# Fitting a nanobody to an archaeal DUF3303 protein

How does a binder grip a surface where acids, bases and aromatic rings sit side by side? This site on an archaeal DUF3303 domain-containing protein combines a helix bearing both kinds of charge with a strand offering backbone hydrogen bonds. Every polar group a binder buries must trade water for a suitable partner.

Target sequence: MIGIVILYKLKTPMSKAEVKKAKEEWEKFKKSIKKDVKLIGEYAHAWGTSYNGFMLMEAKSFDAFQKFWGEFRDVTRWYAIETHTIFGEKE

Starting nanobody: EVKLVESGGGLVQPGGSLRLSCAASGGTFRYYDLGWYRQTPGKQRDLVADISNGGRTIYGDSVKGRFTISRDNTKNTVYLQMNSLKPEDTAVYYCARNDYNPFHDRWGDYDYWGQGTQVTVSS

A model of the two together, with the target as the first chain:
Amino acid sequence: MIGIVILYKLKTPMSKAEVKKAKEEWEKFKKSIKKDVKLIGEYAHAWGTSYNGFMLMEAKSFDAFQKFWGEFRDVTRWYAIETHTIFGEKE
Amino acid sequence: EVKLVESGGGLVQPGGSLRLSCAASGGTFRYYDLGWYRQTPGKQRDLVADISNGGRTIYGDSVKGRFTISRDNTKNTVYLQMNSLKPEDTAVYYCARNDYNPFHDRWGDYDYWGQGTQVTVSS
Repeated sequence: MIGIVILYKLKTPMSKAEVKKAKEEWEKFKKSIKKDVKLIGEYAHAWGTSYNGFMLMEAKSFDAFQKFWGEFRDVTRWYAIETHTIFGEKE
Repeated sequence: EVKLVESGGGLVQPGGSLRLSCAASGGTFRYYDLGWYRQTPGKQRDLVADISNGGRTIYGDSVKGRFTISRDNTKNTVYLQMNSLKPEDTAVYYCARNDYNPFHDRWGDYDYWGQGTQVTVSS
């Protein structure tokens, strides 16, 4: 089991319409996440870093994560313009 | 090793058409963006078109409606169909690739570039 932290930066500025579109696409994408990847939590308005927020995830393998990653970035690249990902072994 | 090989450039009259191809091979990432940029002497490279791994497209304003980007993931190839060509489209056209690399991921910051292919639109 791999623990994962994804730090992200958001596109600025974003209009109200863009924010609504991004949230709708993100909520739809979350429903498609496979069982070999688990979204533990989402955290906005981060401080202590230049990133805007981060997500906590677990994956059964790095291959499971890579498939998730490809789909995730395809959906989010237009508004989550930069990411930094940290991996660790669980316990 | 990522390798990008462009083809399809040439000389064409205004109003004509060209189709550029770029074969992308190698590397360890299964998912990546592909794009076309162009450059005239003394100027920065400008985005022409970009296509995501899943087929989402972005076009530069000056080519919208005239150019179409597409990709064939089974051949790892990106195409640029260029219609209604104008003298202003004269440039070196570069294929570009940006891997969905979780350790270094920034959209629009392409890590790999081809050698370029010349497109000349001349009456």

All structures and outcomes here come from computation, not lab measurement. Numbering is sequential along each chain, without an antibody scheme. Mutations are always in the nanobody, whose binding loops are CDR1, CDR2 and CDR3.

## D50A + Y100T

In the D50A + Y100T mutant, predicted recognition of the target is far poorer than in the starting design. Originally, CDR2's D50 forms a salt bridge with target R77, while CDR3's Y100 rests against target G70 and R73. Losing the charge, the ring or both may be responsible, but the mutant cannot be placed reliably.

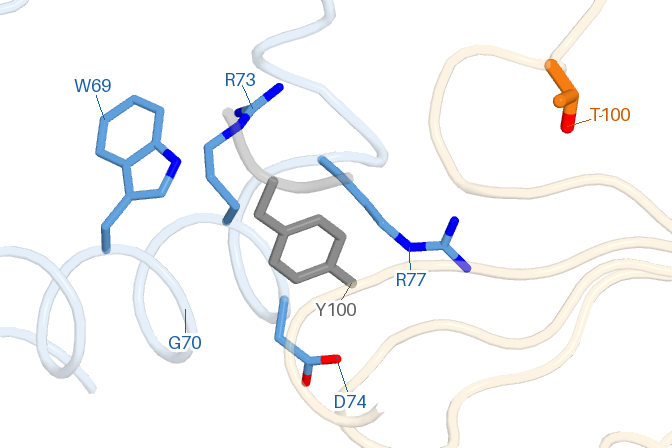
Y100T laid onto the earlier pose, with the old side chain gray, the new one orange and target residues, including G70 and R73, blue. The close-ups each come from a single predicted structure, whose polar contacts are dashed; the discussion ignores those that don't recur across predictions.

## P102R + D105Y

The expected effect of P102R + D105Y on affinity is detrimental. In CDR3, P102 nestles among target F65, W69 and F87, and D105 pairs with target R73. The new arrangement is uncertain, but putting a charge among aromatics while removing a salt bridge is plausibly a poor trade.

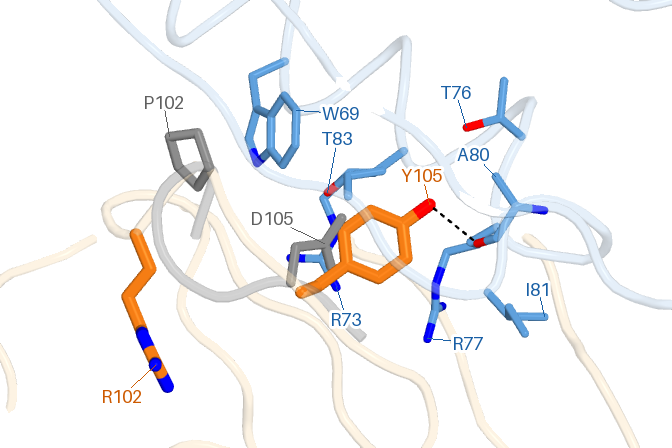
D105Y and P102R with target W69, R73, R77 and T83.

## Y31N + R106N

Relative to the running best, Y31N + R106N makes a poorer predicted binder. CDR1's Y31 lies against target K67 and G70, and CDR3's R106 against target E82. Shorter asparagines may not reach these partners, though there is no dependable pose to check.

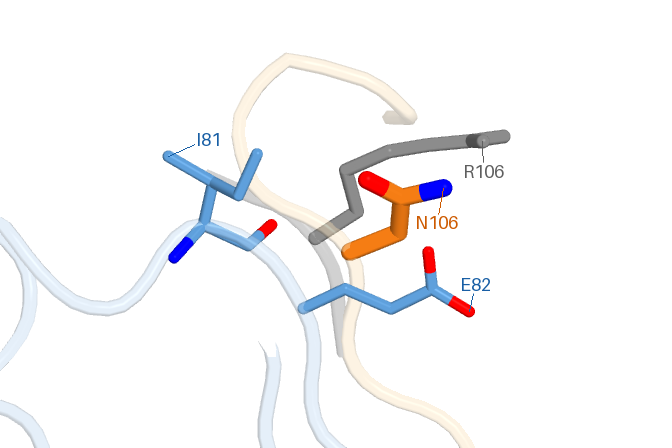
R106N beside target I81 and E82.

## G54K + W107R

Here's the takeaway for G54K + W107R: predicted binding improves, and both mutations carry forward. In CDR2, G54's backbone hydrogen bond to target D74 gives way to lysine packing against that residue. In CDR3, R107 preserves tryptophan's contact with target R77 and backbone pairing with target I81.

Elsewhere, binder N98 and Y100 pick up contacts with target R77, while binder D50 loses its salt bridge. This rearrangement may explain the gain, but neither mutation can be credited alone.

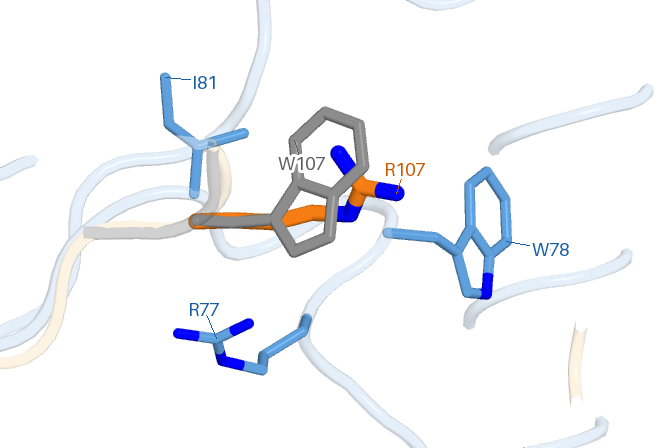
W107R with target R77, W78 and I81.

## F29S

When F29S is introduced, the complex is predicted to be tighter, giving a new running best. F29, in CDR1, only grazes target Q66, and serine finds no lasting partner. Binder Y100 also loses its backbone hydrogen bond to target W69, so the contacts do not explain the improvement.

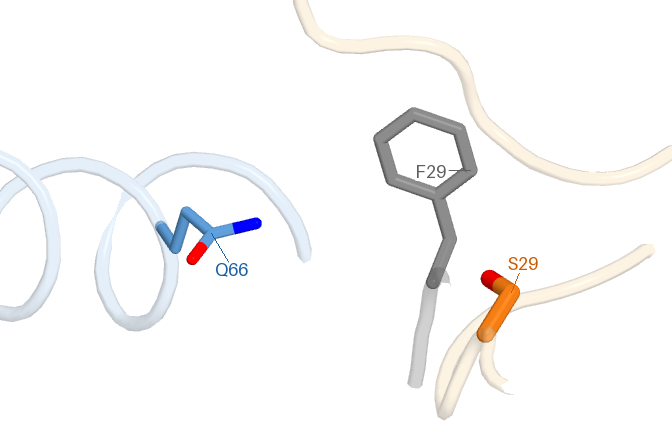
F29S near target Q66.

## N98G + H104N

The N98G + H104N mutant roughly keeps its predicted affinity and is not adopted. In CDR3, glycine gives up N98's hydrogen bond to target R77. Position 104 exchanges a hydrogen bond to target E82 and packing against E82 and H84 for a hydrogen bond to target H84. With binder N53 newly touching target D74, gains and losses may cancel.

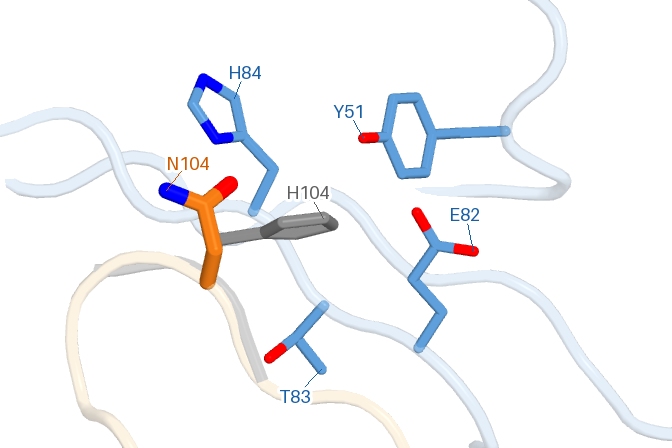
H104N with target Y51, E82 and H84.

## R30D + H104N

In the R30D + H104N mutant, modelled recognition is poorer than in the running best. CDR1's position 30 has no persistent target contact with either charge. This time N104 finds nothing to replace histidine's contacts with target E82 and H84, which may account for the decline.

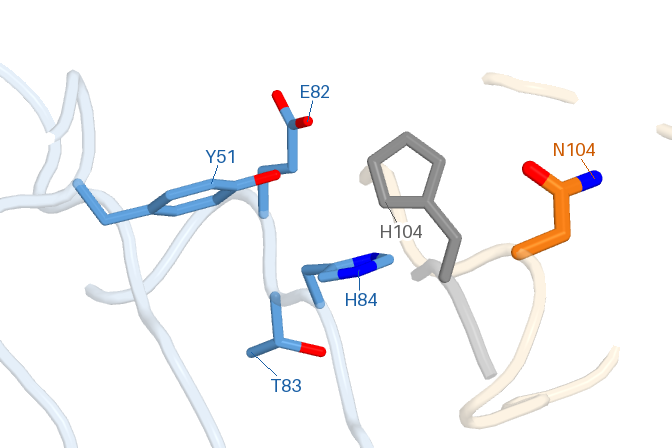
H104N alongside target E82, T83 and H84.

## R30D + G108D

The expected effect of R30D + G108D on affinity is beneficial, and both join the running best. Neither position 30 nor CDR3's position 108 consistently touches the target, before or after. Binder D99 gains a backbone hydrogen bond to target R77, so an indirect effect through loop shape or overall charge is possible.

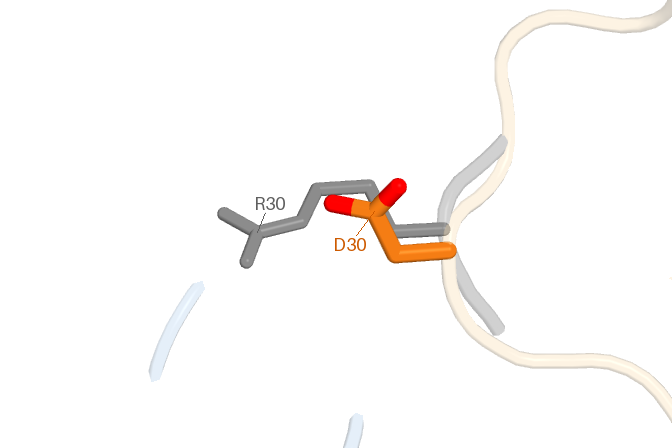
R30D, with no target residue close enough to draw.

## K54H + F103Q

Relative to the running best, K54H + F103Q makes a much poorer predicted binder. By now K54 forms a salt bridge with target E71, which histidine loses. In CDR3, glutamine retains backbone pairing with target T85 but abandons F103's packing against target F62 and F87. A polar amide is probably a poor substitute beside those rings.

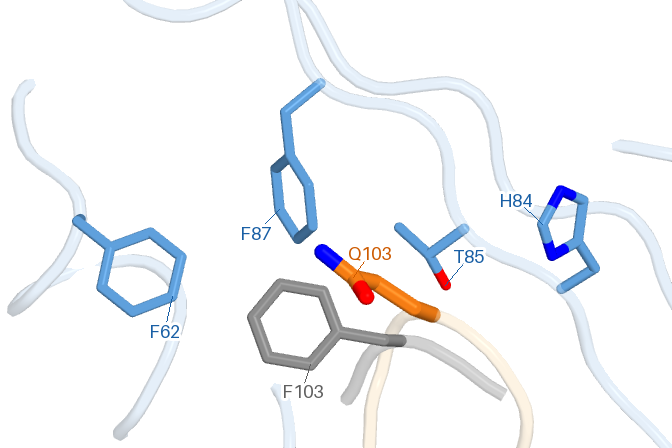
F103Q with target F62, H84, T85 and F87.

## N98G

Here's the takeaway for N98G alone: predicted binding deteriorates sharply. Target R77 loses its hydrogen bonds with binder N98 and the backbone of binder D99. The same mutation is tolerated alongside H104N in the earlier design, which lacks that D99 bond, so its cost appears to depend on the surrounding sequence.

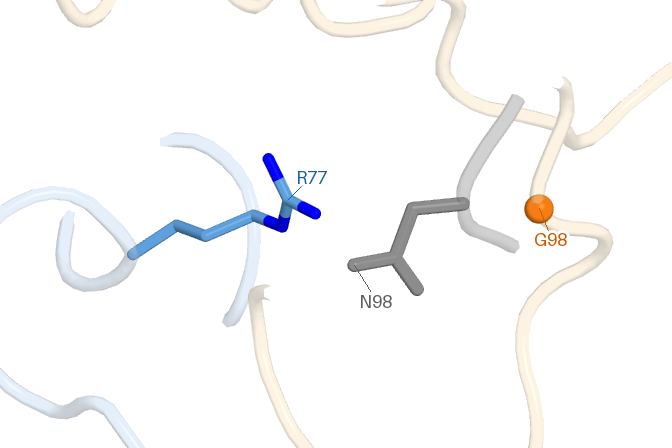
N98G beside target R77.

## D33Y + R107P

When D33Y + R107P is introduced, the modelled complex is much weaker. Tyrosine reduces CDR1's salt bridge with target R77 to simple packing. P107 touches target E82 but loses arginine's hydrogen bond to target W78 and backbone pairing with target I81. Proline has no backbone NH to donate, which may explain why it breaks a pairing that tryptophan and arginine both support.

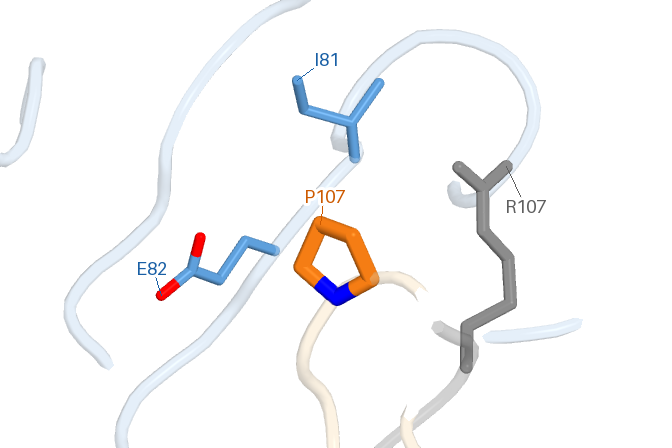
R107P near target I81 and E82, with the old binder laid onto the new pose.

## R56K + F103L

The R56K + F103L mutant loses much of its predicted affinity. CDR2's R56 bridges to target E25 and leans on target W78, despite the target's positive K21 nearby. Lysine pairs with target D74 instead. Leucine at 103 still reaches target F87 but not F62. Both swaps look conservative, suggesting that shape matters as well as charge and hydrophobicity.

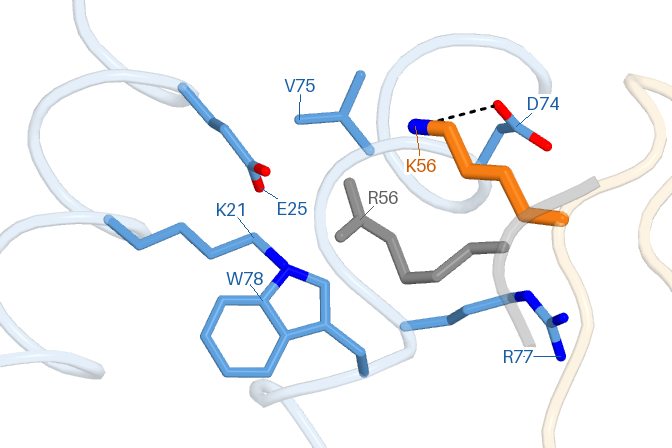
R56K with target K21, E25, D74 and W78.

## D99Y + P102F

In the D99Y + P102F mutant, computed recognition falls below that of the running best. CDR3's position 99 keeps its backbone bond to target R77, and F102 extends proline's packing from target W69 to F62, Q66 and F87. However, binder S52 and the backbones of N53 and K54 lose hydrogen bonds to target D74. The added bulk may unsettle CDR2.

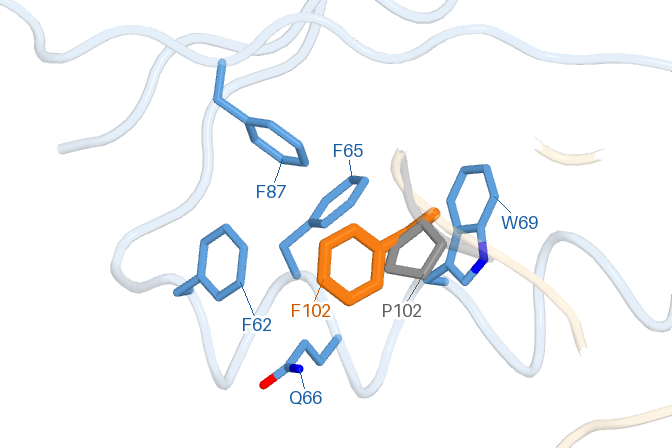
P102F among target F62, Q66, W69 and F87.

## Y31R + D105N

The expected effect of Y31R + D105N on affinity is strongly detrimental. R31 replaces tyrosine's hydrogen bond to target E71 with salt bridges to target E71 and D74. Meanwhile, D105's salt bridges with target R73 and R77 become hydrogen bonds. Leaving those arginines without this countercharge may outweigh anything gained in CDR1.

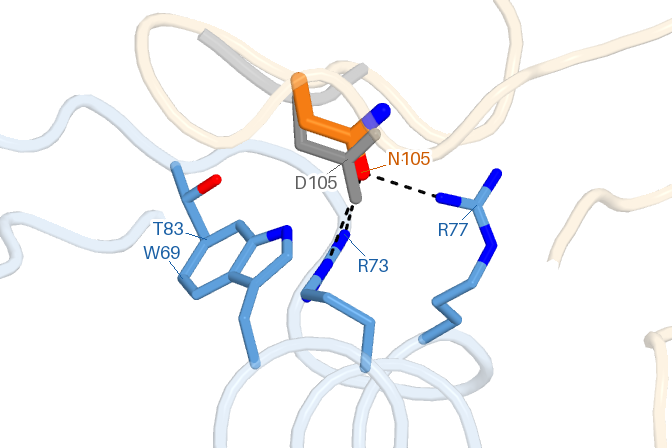
D105N with target W69, R73, R77 and T83.

## K54G + N98E

Relative to the running best, K54G + N98E makes a weaker predicted binder. E98 upgrades a hydrogen bond with target R77 to a salt bridge, but restoring G54 removes the bridge to target E71. Binder S52, N53 and D99 also lose hydrogen bonds, so the new ion pair apparently cannot cover the losses.

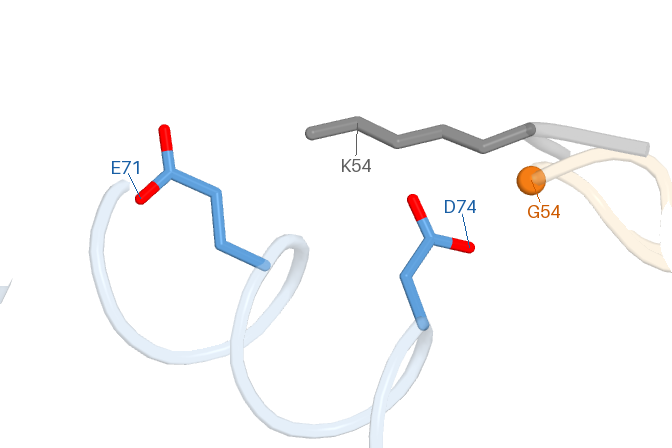
K54G beside target E71 and D74.

## Y31F + Y100R

Here's the takeaway for Y31F + Y100R: predicted binding deteriorates greatly. F31 stays against target G70 but lacks the hydroxyl to bond with target E71. Y100 lies across target G70, R73, D74 and R77. Its replacement forms a salt bridge with that aspartate but brings positive charge close to target R77, a possible source of repulsion.

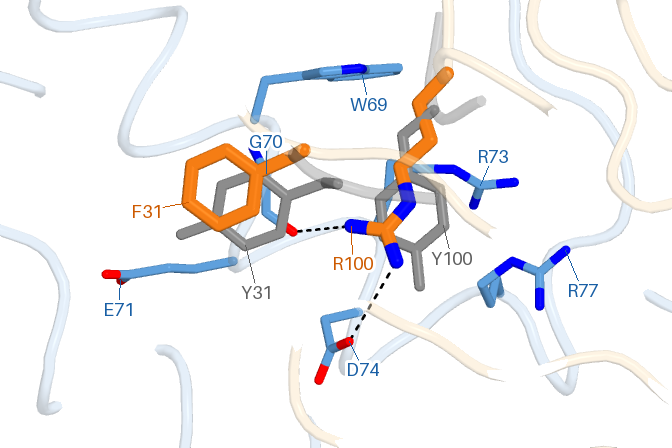
Y100R and Y31F with target G70, E71, D74 and R77.

## Y100F + N101S

When Y100F + N101S is introduced, the complex is predicted to be far weaker. Y100 hydrogen-bonds to target D74, whereas its CDR3 neighbour N101 only brushes target W69. The missing hydroxyl is the natural suspect, but the mutations come together and the mutant's placement is uncertain.

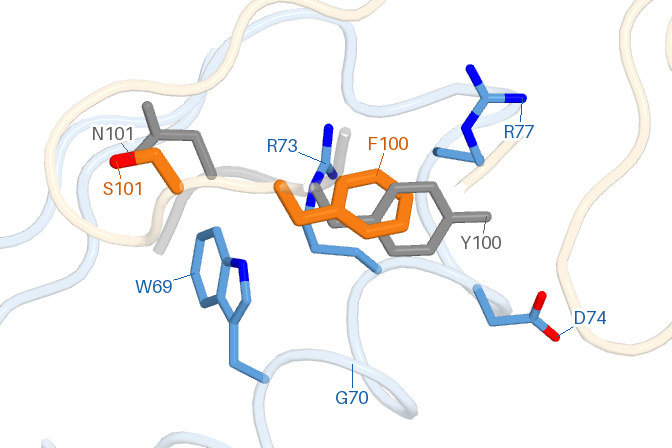
Y100F and N101S with target W69, R73 and D74.

## The overall best design

The best design carries F29S + R30D + G54K + W107R + G108D. It is predicted to bind far better than the start, with a confidently modelled interface.

Final sequence: EVKLVESGGGLVQPGGSLRLSCAASGGTSDYYDLGWYRQTPGKQRDLVADISNKGRTIYGDSVKGRFTISRDNTKNTVYLQMNSLKPEDTAVYYCARNDYNPFHDRRDDYDYWGQGTQVTVSS

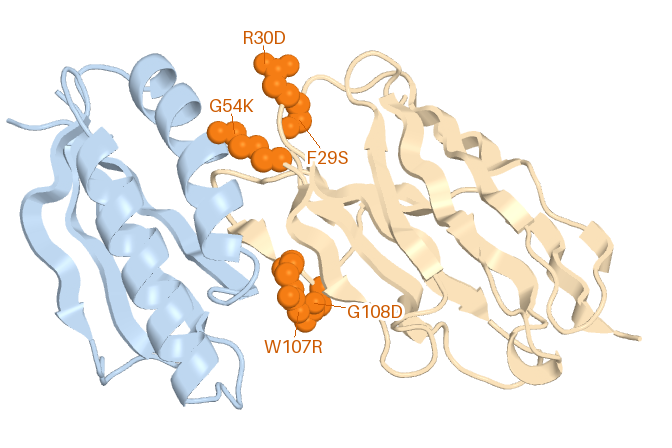
The final complex, with the target pale blue, the binder pale orange and side chains that differ from the start as orange spheres.

## What this target wants

The predictions favor a binder that answers the helix charge by charge. Acidic D33 and D105 and polar N98 surround target R77, with D105 also serving target R73. Basic K54 and R56 meet target E71 and E25. Tyrosines at binder positions 31 and 100 combine packing with hydrogen bonds to target E71 and D74.

Along the strand, the models favor backbone pairing from binder positions 103, 105 and 107, an aromatic F103 against target F62 and F87, and a compact P102. Away from direct contact, they favor serine at binder position 29 and aspartates together at 30 and 108.

Most mutations come in pairs, so individual warnings are inferences. Still, the predictions argue against proline at 107, a neutral residue at 105, replacing Y100 or F103, and, in the final sequence, glycine at 98. An added contact is no guarantee of better predicted binding when existing ones are lost along the way.